# Designing a minibinder against a YwqK family antitoxin

The target was a YwqK family toxin-antitoxin system antitoxin from unclassified Flavobacteriales.

Target sequence: MKYIIVFISFLISFNICAQKNGEWIKKNSEGIIMEKGFYNNKKKDGEWSYYYDDGIISLKATYFKGVLNGESLRYDLKGNMIADLHYIDGKITGEQTYYYPNGNVLSKGEMENGKENGAWKYFNPNGDLAGYVKYENGIQINELSKKK

Starting binder sequence: EEEESKQYIIKIRLTRFDEDGDVTIKVNVEIFEIVDGELDLDESFTVDLHYPSGLDDEEYFPLVYQELEELLDEAKDEYGDNFIGKQMMFNDLR

Predicted starting complex, target first:
């Protein structure tokens, strides 16, 4: 009797592992790709792409074991890159950069625990530094927002 | 005119709320004027967008972004060429 129970348990584990996914593609009702990427052990893994309804790229995200981990690139409706974001273990963290449609930096700064933290620099569309704001735990500190 | 001396940046924060099979994306919009090297809050408001459940945040983003662009085009018409950029971020609150 013990050997039968052990055999069934092993067979169930083996069947679960055999259900691994590879390439994934989702389309809208017009046949346009809305998202694509790879599954490893039923979890999103590696680069995933998401699209607007007209097929223009909207987001390239990097996953590890089903959570955001690494670089994520966001795009506007014309396909211009508007953000370069970084995630660790599903949380936005480290340096984030936002862009104007012309490719110049709009802003850059750090995120900690999903919130702005430290100095964020803001730039004019021509690339010149326009100003900065300082954050603590996502809250703008008063010297930069309320003075003058 | 004097419009070209003022510059505005829009910050947009998206927060997802799930309730009873529906998804609400709360859109917090802050419009900042750039004054003497600082960002001064000029206007702030919230808009709620409603969607069917069953999608990941990454799948909602293109839907939300497209809908917001239509709304912000109306705001851009009011501010003219003084609207120089927008920063849009999705709060990955679970």
């Amino acid at each position: 009797m013990k050997y039968i129970i052990v055999f069934i348990s092993f067979l169930i584990s083996f069947n679960i592992c055999a259900q691994k996914n590879g390439e994934w593609i989702k389309k809208n009702s017009e046949g346009i790709i809305m998202e694509k990427g790879f599954y490893n052990n039923k979890k999103k893994d590696g680069e995933w792409s998401y699209y607007y309804d007209d097929g223009i790229i909207s987001l390239k995200a990097t996953y590890f074991k089903g959570v955001l981990n690494g670089e994520s690139l966001r795009y506007d409706l014309k396909g211009n890159m508007i953000a370069d974001l970084h995630y660790i273990d599903g949380k936005i963290t480290g340096e984030q950069t936002y862009y104007y449609p012309n490719g110049n930096v709009l802003s850059k700064g750090e995120m900690e625990n999903g919130k702005e933290n430290g100095a964020w620099k803001y730039f004019n569309p021509n690339g010149d530094l326009a100003g900065y704001v300082k954050y603590e735990n996502g809250i703008q500190i008063n010297e930069l927002s309320k003075k003058k | 005119e004097e419009e070209e001396s003022k510059q505005y940046i829009i910050k947009i924060r998206l927060t997802r709320f799930d309730e009873d099979g529906d998804v609400t994306i709360k859109v917090n919009v802050e419009i900042f004027e750039i004054v003497d090297g600082e960002l001064d809050l000029d206007e702030s408001f919230t808009v709620d967008l409603h969607y069917p459940s069953g999608l990941d945040d990454e799948e909602y983003f293109p839907l939300v972004y497209q809908e917001l662009e239509e709304l912000l085009d109306e705001a851009k018409d009011e501010y003219g060429d003084n609207f120089i950029g927008k920063q849009m971020m999705f709060n990955d609150l679970r």

All structures and effects on binding described here were computed from models of the complex, and none was measured.

## The binder's strands, helix and loops

The first variant combined Arg13→Ser + Asp40→Tyr. Arg13, on the binder's first strand, formed a salt bridge with target Glu116, while Asp40, on the third, only grazed target Leu144 and Ser145. Predicted affinity was similar to that of the starting binder, which remained the working design. Ser13 made no steady contact, and Tyr40 packed against target Leu144. The new packing may have offset the lost bridge, or neither may have mattered much.

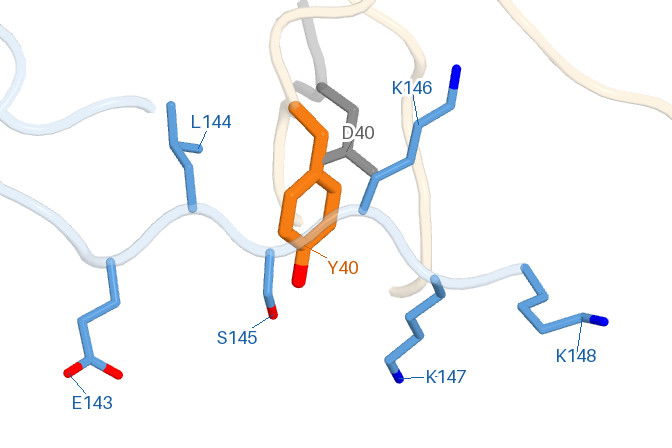
Asp40→Tyr near target Leu144 and Ser145, with the old side chain in gray, the new one in orange and target residues in blue. Dashes in these pictures mark polar contacts in a single prediction; only those that persist from model to model count as bonds in the text.

Next came Tyr65→Arg + Arg94→Leu. Tyr65, on the binder's helix, lay against target Tyr52, Asp76, Leu77 and Ile82, whereas the terminal Arg94 had no steady partner. The modeled complex suggested that the pair loosened binding, and it was dropped. Arg65 retained only the Tyr52 contact, and Leu94 brushed target Arg74. Losing the ring's broad packing was a plausible cause, although the mutations were not separated.

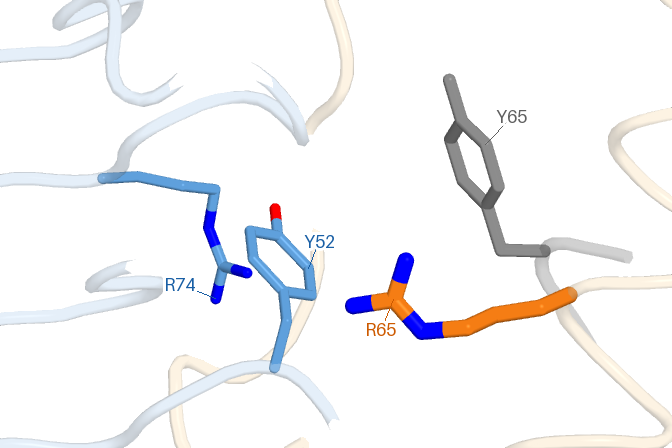
Tyr65→Arg with target Tyr52 and Arg74, the old binder superimposed on the new pose.

Gly37→Asn + Phe90→Pro altered two binder loops. Gly37 shared a backbone hydrogen bond with target Tyr132, and Phe90 rested on target Arg74. Set against the working design, this variant was predicted to bind better, and it took over. Asn37 made only glancing contacts around Tyr132, while Pro90 settled against target Leu85, Ile92 and Met111. Proline's compact, nonpolar ring may have suited that hydrophobic patch and stiffened the loop, but Asn37 could also have contributed.

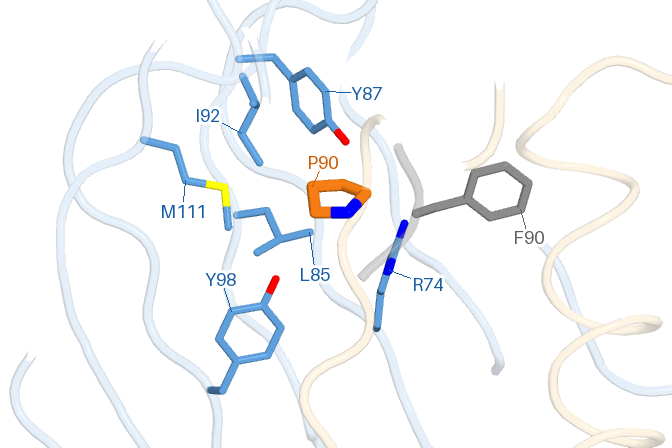
Phe90→Pro among target Arg74, Leu85, Ile92 and Met111.

Asp56→Lys reversed the charge of a binder loop residue that formed a salt bridge with target Lys44. It yielded a binder expected to grip less firmly than the working design and was discarded. Lys56 found no steady partner, probably because an attraction had been replaced by a positive charge near another positive charge.

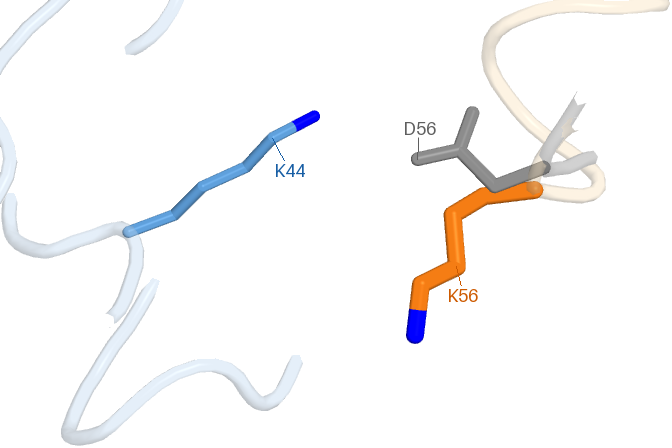
Asp56→Lys beside target Lys44.

Leu39→Gln + Glu59→Ile + Met89→Ala touched three separate regions. On the binder's third strand, Leu39 packed against target Tyr122 and Val133. On the helix, Glu59 paired with target Lys26 and leaned on Tyr50, close to the like-charged Glu35. The loop residue Met89 contacted target Met111 and Glu116. Predicted affinity was far lower, so the working design stood. The variant could not be placed on the target with confidence, leaving no new contacts to interpret. Weakening several attachment points at once may have been too much, but no single mutation could be blamed.

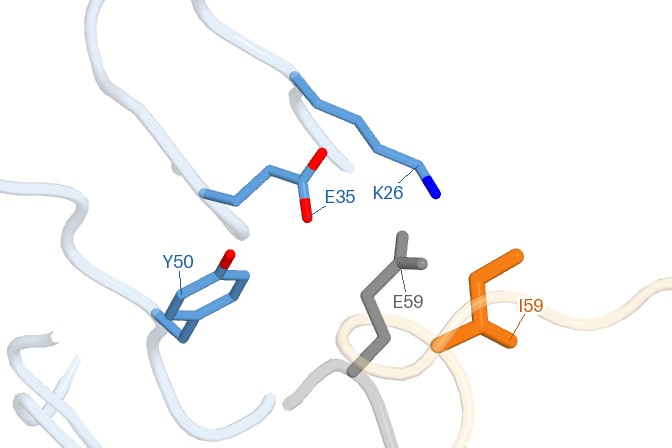
Glu59→Ile with target Lys26, Glu35 and Tyr50, the variant superimposed on the earlier design's pose.

## Along the binder's strands

In Ile9→Ala + Glu38→Ile + Leu41→Ile, the original Ile9 packed against target Leu106 and Tyr122, Glu38 lay on target Leu144, and Leu41 had no steady contact. The model suggested looser binding than for the working design, and the set was rejected. Ala9 no longer engaged the target, Ile38 packed against target Tyr132 and Leu144, and Ile41 skimmed target Gln140. The whole binder shifted, gaining some contacts but losing others from its residues 88 to 90. Removing the hydrophobic bulk of Ile9 was one possible cause.

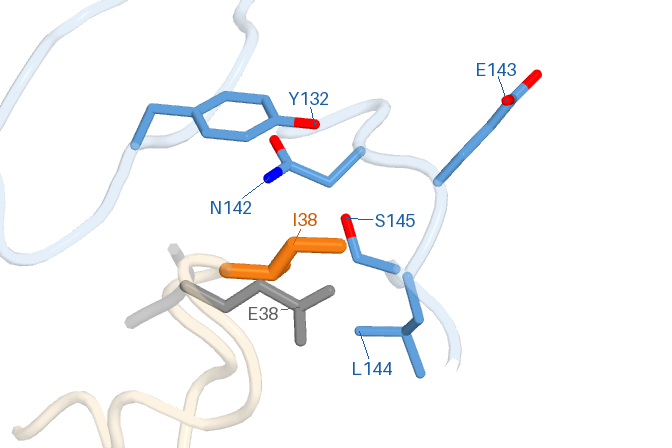
Glu38→Ile near target Tyr132, Asn142 and Leu144.

Met88→Ile changed a residue on the binder's fourth strand whose backbone hydrogen-bonded to target Arg74 and Tyr98. Its computed binding was about the same as the working design's, and methionine stayed. Ile88 made the same bonds. Because they came from the main chain, they could presumably tolerate another hydrophobic side chain.

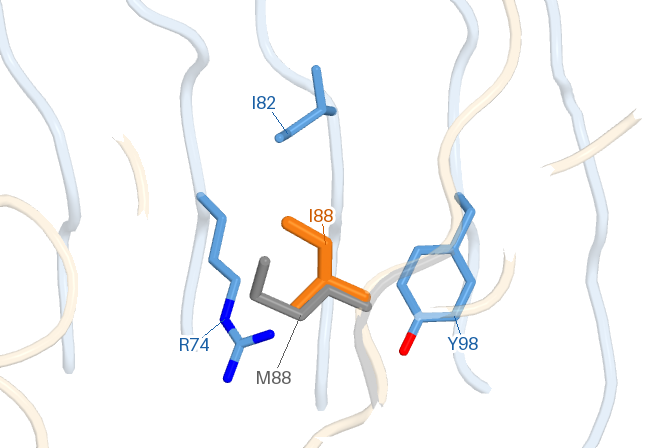
Met88→Ile with target Arg74, Ile82 and Tyr98.

## The helix face

Tyr65→Gln, made alone, replaced the binder ring that spanned target Tyr52, Asp76, Leu77 and Ile82. The resulting binder was predicted to hold the target less firmly and was not kept. Gln65, like Arg65 earlier, packed only against Tyr52. A flexible polar chain apparently could not cover Leu77 and Ile82 as a broad aromatic ring did.

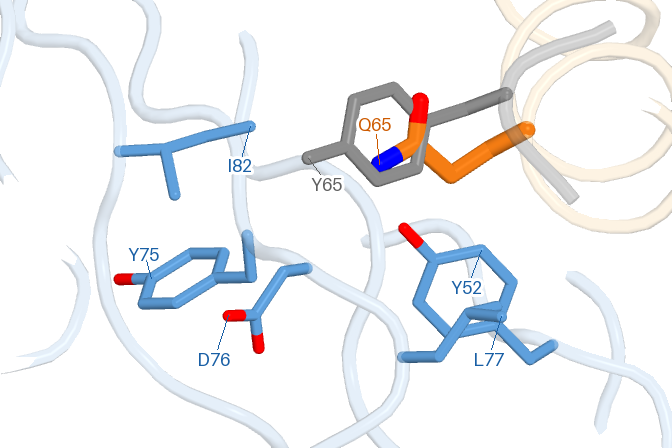
Tyr65→Gln among target Tyr52, Asp76, Leu77 and Ile82.

Pro62→Gly removed a helix side chain that sat against target Tyr52. Modeled affinity fell below that of the working design, which kept its proline. Gly62 made only faint contact with target Tyr52 and Ser58. Nearby, binder Glu58 lost its packing on target Tyr63 and Leu68, binder Glu59 left target Tyr50, and binder Asp56 came close to the like-charged target Glu35. These wider changes hinted that proline helped position this end of the helix.

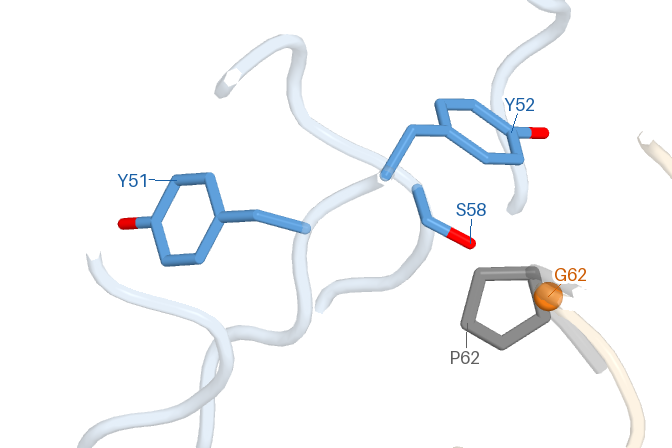
Pro62→Gly beside target Tyr52 and Ser58.

Pro62→Ala put a methyl group in place of the same ring against target Tyr52. The modeled complex pointed to weaker binding than with proline, so it was set aside. Ala62 still packed on Tyr52, yet the neighboring contacts changed just as they had with glycine. Touching Tyr52 was therefore probably not enough, and proline's shape or constrained backbone seemed to matter.

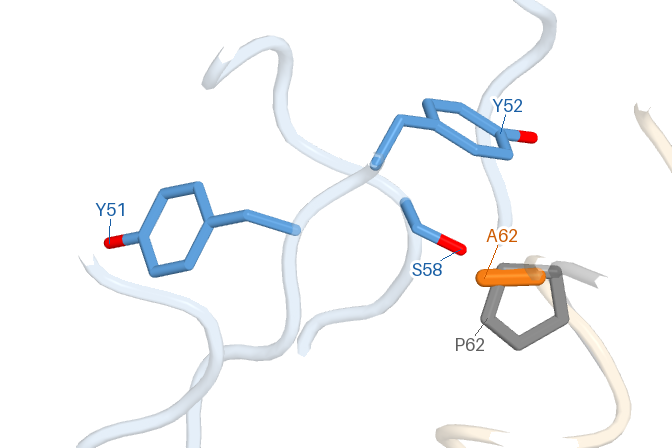
Pro62→Ala beside target Tyr52 and Ser58.

## Polar and aromatic contacts across the interface

Phe83→Val + Gln87→Glu + Arg94→Gln included two binder loop residues, Phe83 and Arg94, without steady target contacts. Gln87, on the fourth strand, packed against target Tyr98 and hydrogen-bonded to Ser107. Compared with the working design, the variant was predicted to bind more strongly, and all three mutations were carried forward.

Val83 and Gln94 still had no steady partners, while Glu87 kept glutamine's contacts and added packing on target Leu106. Binder Lys11, Arg13 and Asp56 gained hydrogen bonds to target Tyr122, the Gly138 backbone and Tyr63, respectively. Asp56 also gave up its bridge to target Lys44, and binder Glu58 lost its contacts with target Tyr50 and Tyr63. The benefit may have come from this broader resettling and could not be assigned to Glu87 alone.

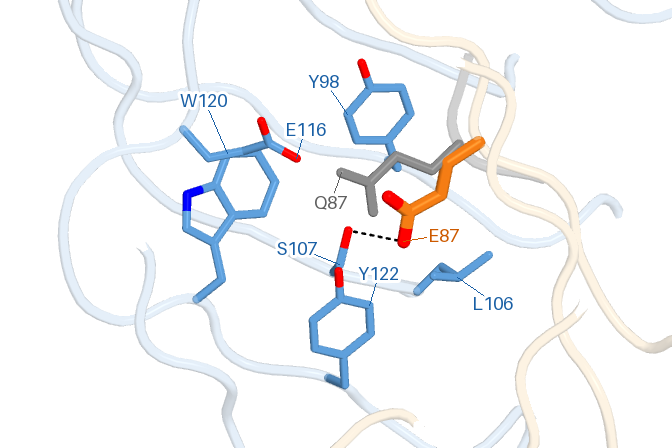
Gln87→Glu among target Tyr98, Leu106, Ser107 and Tyr122.

Lys11→Gln + Tyr65→Asp changed both the first strand and the helix. Lys11 formed a salt bridge with target Glu116 and a hydrogen bond with Tyr122, while Tyr65 now covered target Asp76, Leu77 and Ile82. The pair gave a binder expected to grip far less firmly, and the working design was retained. Gln11 kept the hydrogen bond but lost the bridge. Asp65 packed against and hydrogen-bonded to target Tyr52 instead, and the pose shifted. Lost hydrophobic cover fitted the earlier results at position 65, and repulsion from Asp76 or the missing bridge may have added to the cost.

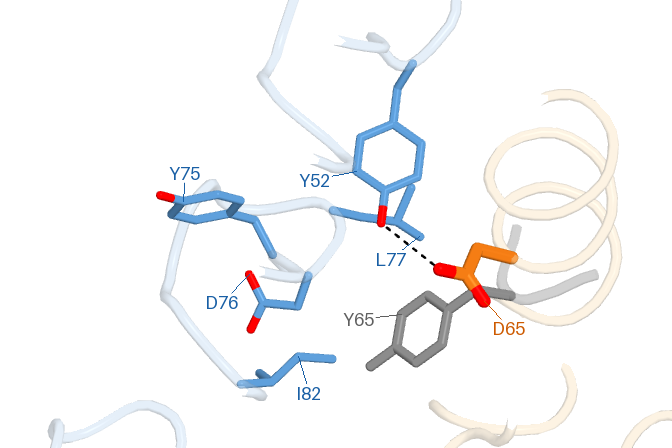
Tyr65→Asp among target Tyr52, Asp76, Leu77 and Ile82.

Phe32→Arg replaced a residue on the binder's second strand that had no steady target contact. Predicted affinity was higher, and this variant became the working design. Arg32 formed a salt bridge with target Glu143. Binder Glu38 also gained packing and a hydrogen bond with target Asn142, and binder Glu87 bonded to target Tyr122. The long, positive side chain likely helped by reaching an acidic partner that phenylalanine could not use.

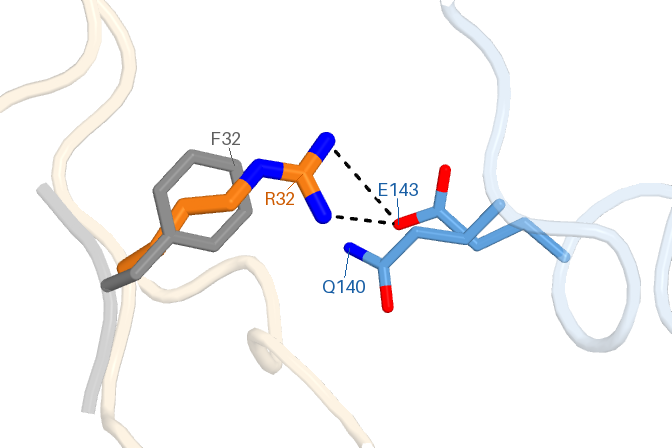
Phe32→Arg near target Gln140 and Glu143.

Phe61→Leu altered a helix residue that packed against target Arg74 and Ile82. The model suggested much looser binding than for the working design, so phenylalanine stayed. Leu61 only grazed target Leu59 and Arg74. Contacts rearranged elsewhere too, with binder Glu38 losing its bonds to target Asn142 and Lys146. Hydrophobicity alone seemed insufficient here: leucine lacks the reach of phenylalanine and the flat face that can lie along an arginine.

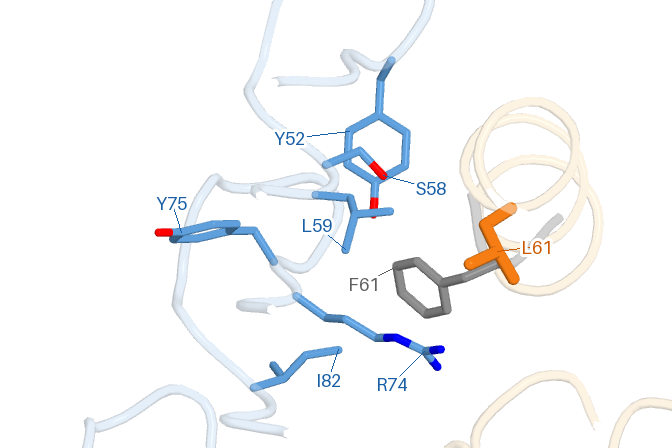
Phe61→Leu among target Leu59, Arg74 and Ile82.

Asp42→Gln + Met89→Val involved a third-strand residue with no steady contact and the binder loop methionine that lay across target Tyr98, Met111 and Glu116. Set against the working design, its computed binding was weaker, and it was not adopted. Gln42 remained unengaged, and Val89 touched only Met111. Binder Lys11 and Glu38 lost their hydrogen bonds to target Tyr122 and Asn142. Short, branched valine probably could not span methionine's site, although an effect of Gln42 was not excluded.

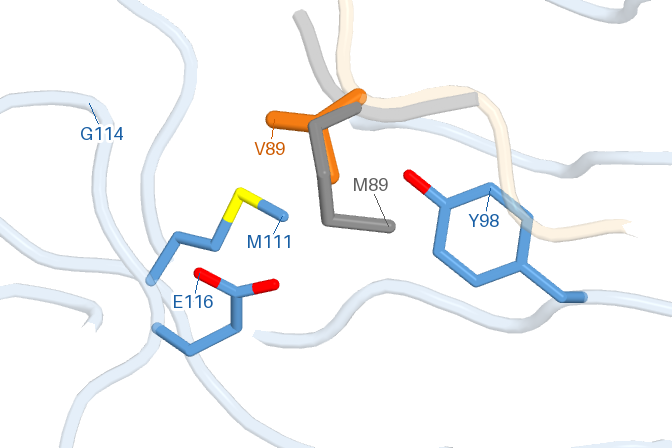
Met89→Val among target Tyr98, Met111 and Glu116.

## What this target wants from a binder

The best design carried Phe32→Arg + Gly37→Asn + Phe83→Val + Gln87→Glu + Phe90→Pro + Arg94→Gln. It had a confidently modeled interface and was predicted to bind far better than the starting binder.

Final binder sequence: EEEESKQYIIKIRLTRFDEDGDVTIKVNVEIREIVDNELDLDESFTVDLHYPSGLDDEEYFPLVYQELEELLDEAKDEYGDNVIGKEMMPNDLQ

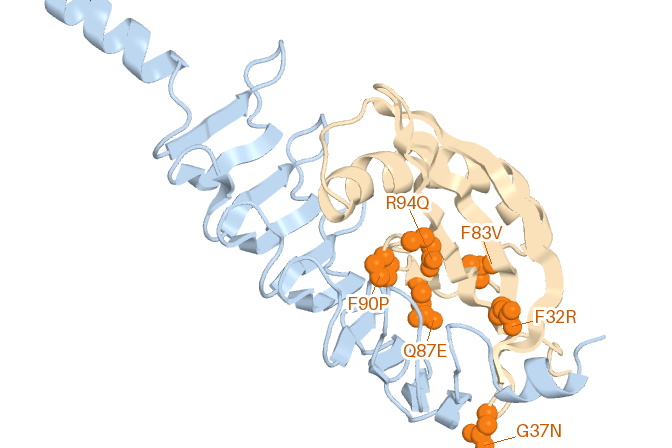
The final complex, with the target in pale blue, the binder in pale orange and side chains that differ from the start as orange spheres.

On the binder's helix, the predictions favored aromatic rings at 61 and 65, against the target surface formed by Arg74, Leu77 and Ile82, and proline at 62, against target Tyr52. They also favored arginine at binder position 32, facing target Glu143, and aspartate over lysine at 56. Single mutations supported each of these preferences.

Combined mutations gave more tentative support to binder Ile9 and Leu39 near target Leu106 and Tyr122, Lys11 opposite target Glu116, and Glu87 beside target Ser107. The same held for a long Met89 and a compact Pro90 around target Met111. Binder position 88 contributed through its backbone and accepted either methionine or isoleucine.

The changes to avoid, on these predictions, were polar or charged replacements for the binder's Tyr65, leucine at 61, glycine or alanine at 62, a positive charge at 56, and trimming several packed side chains at once.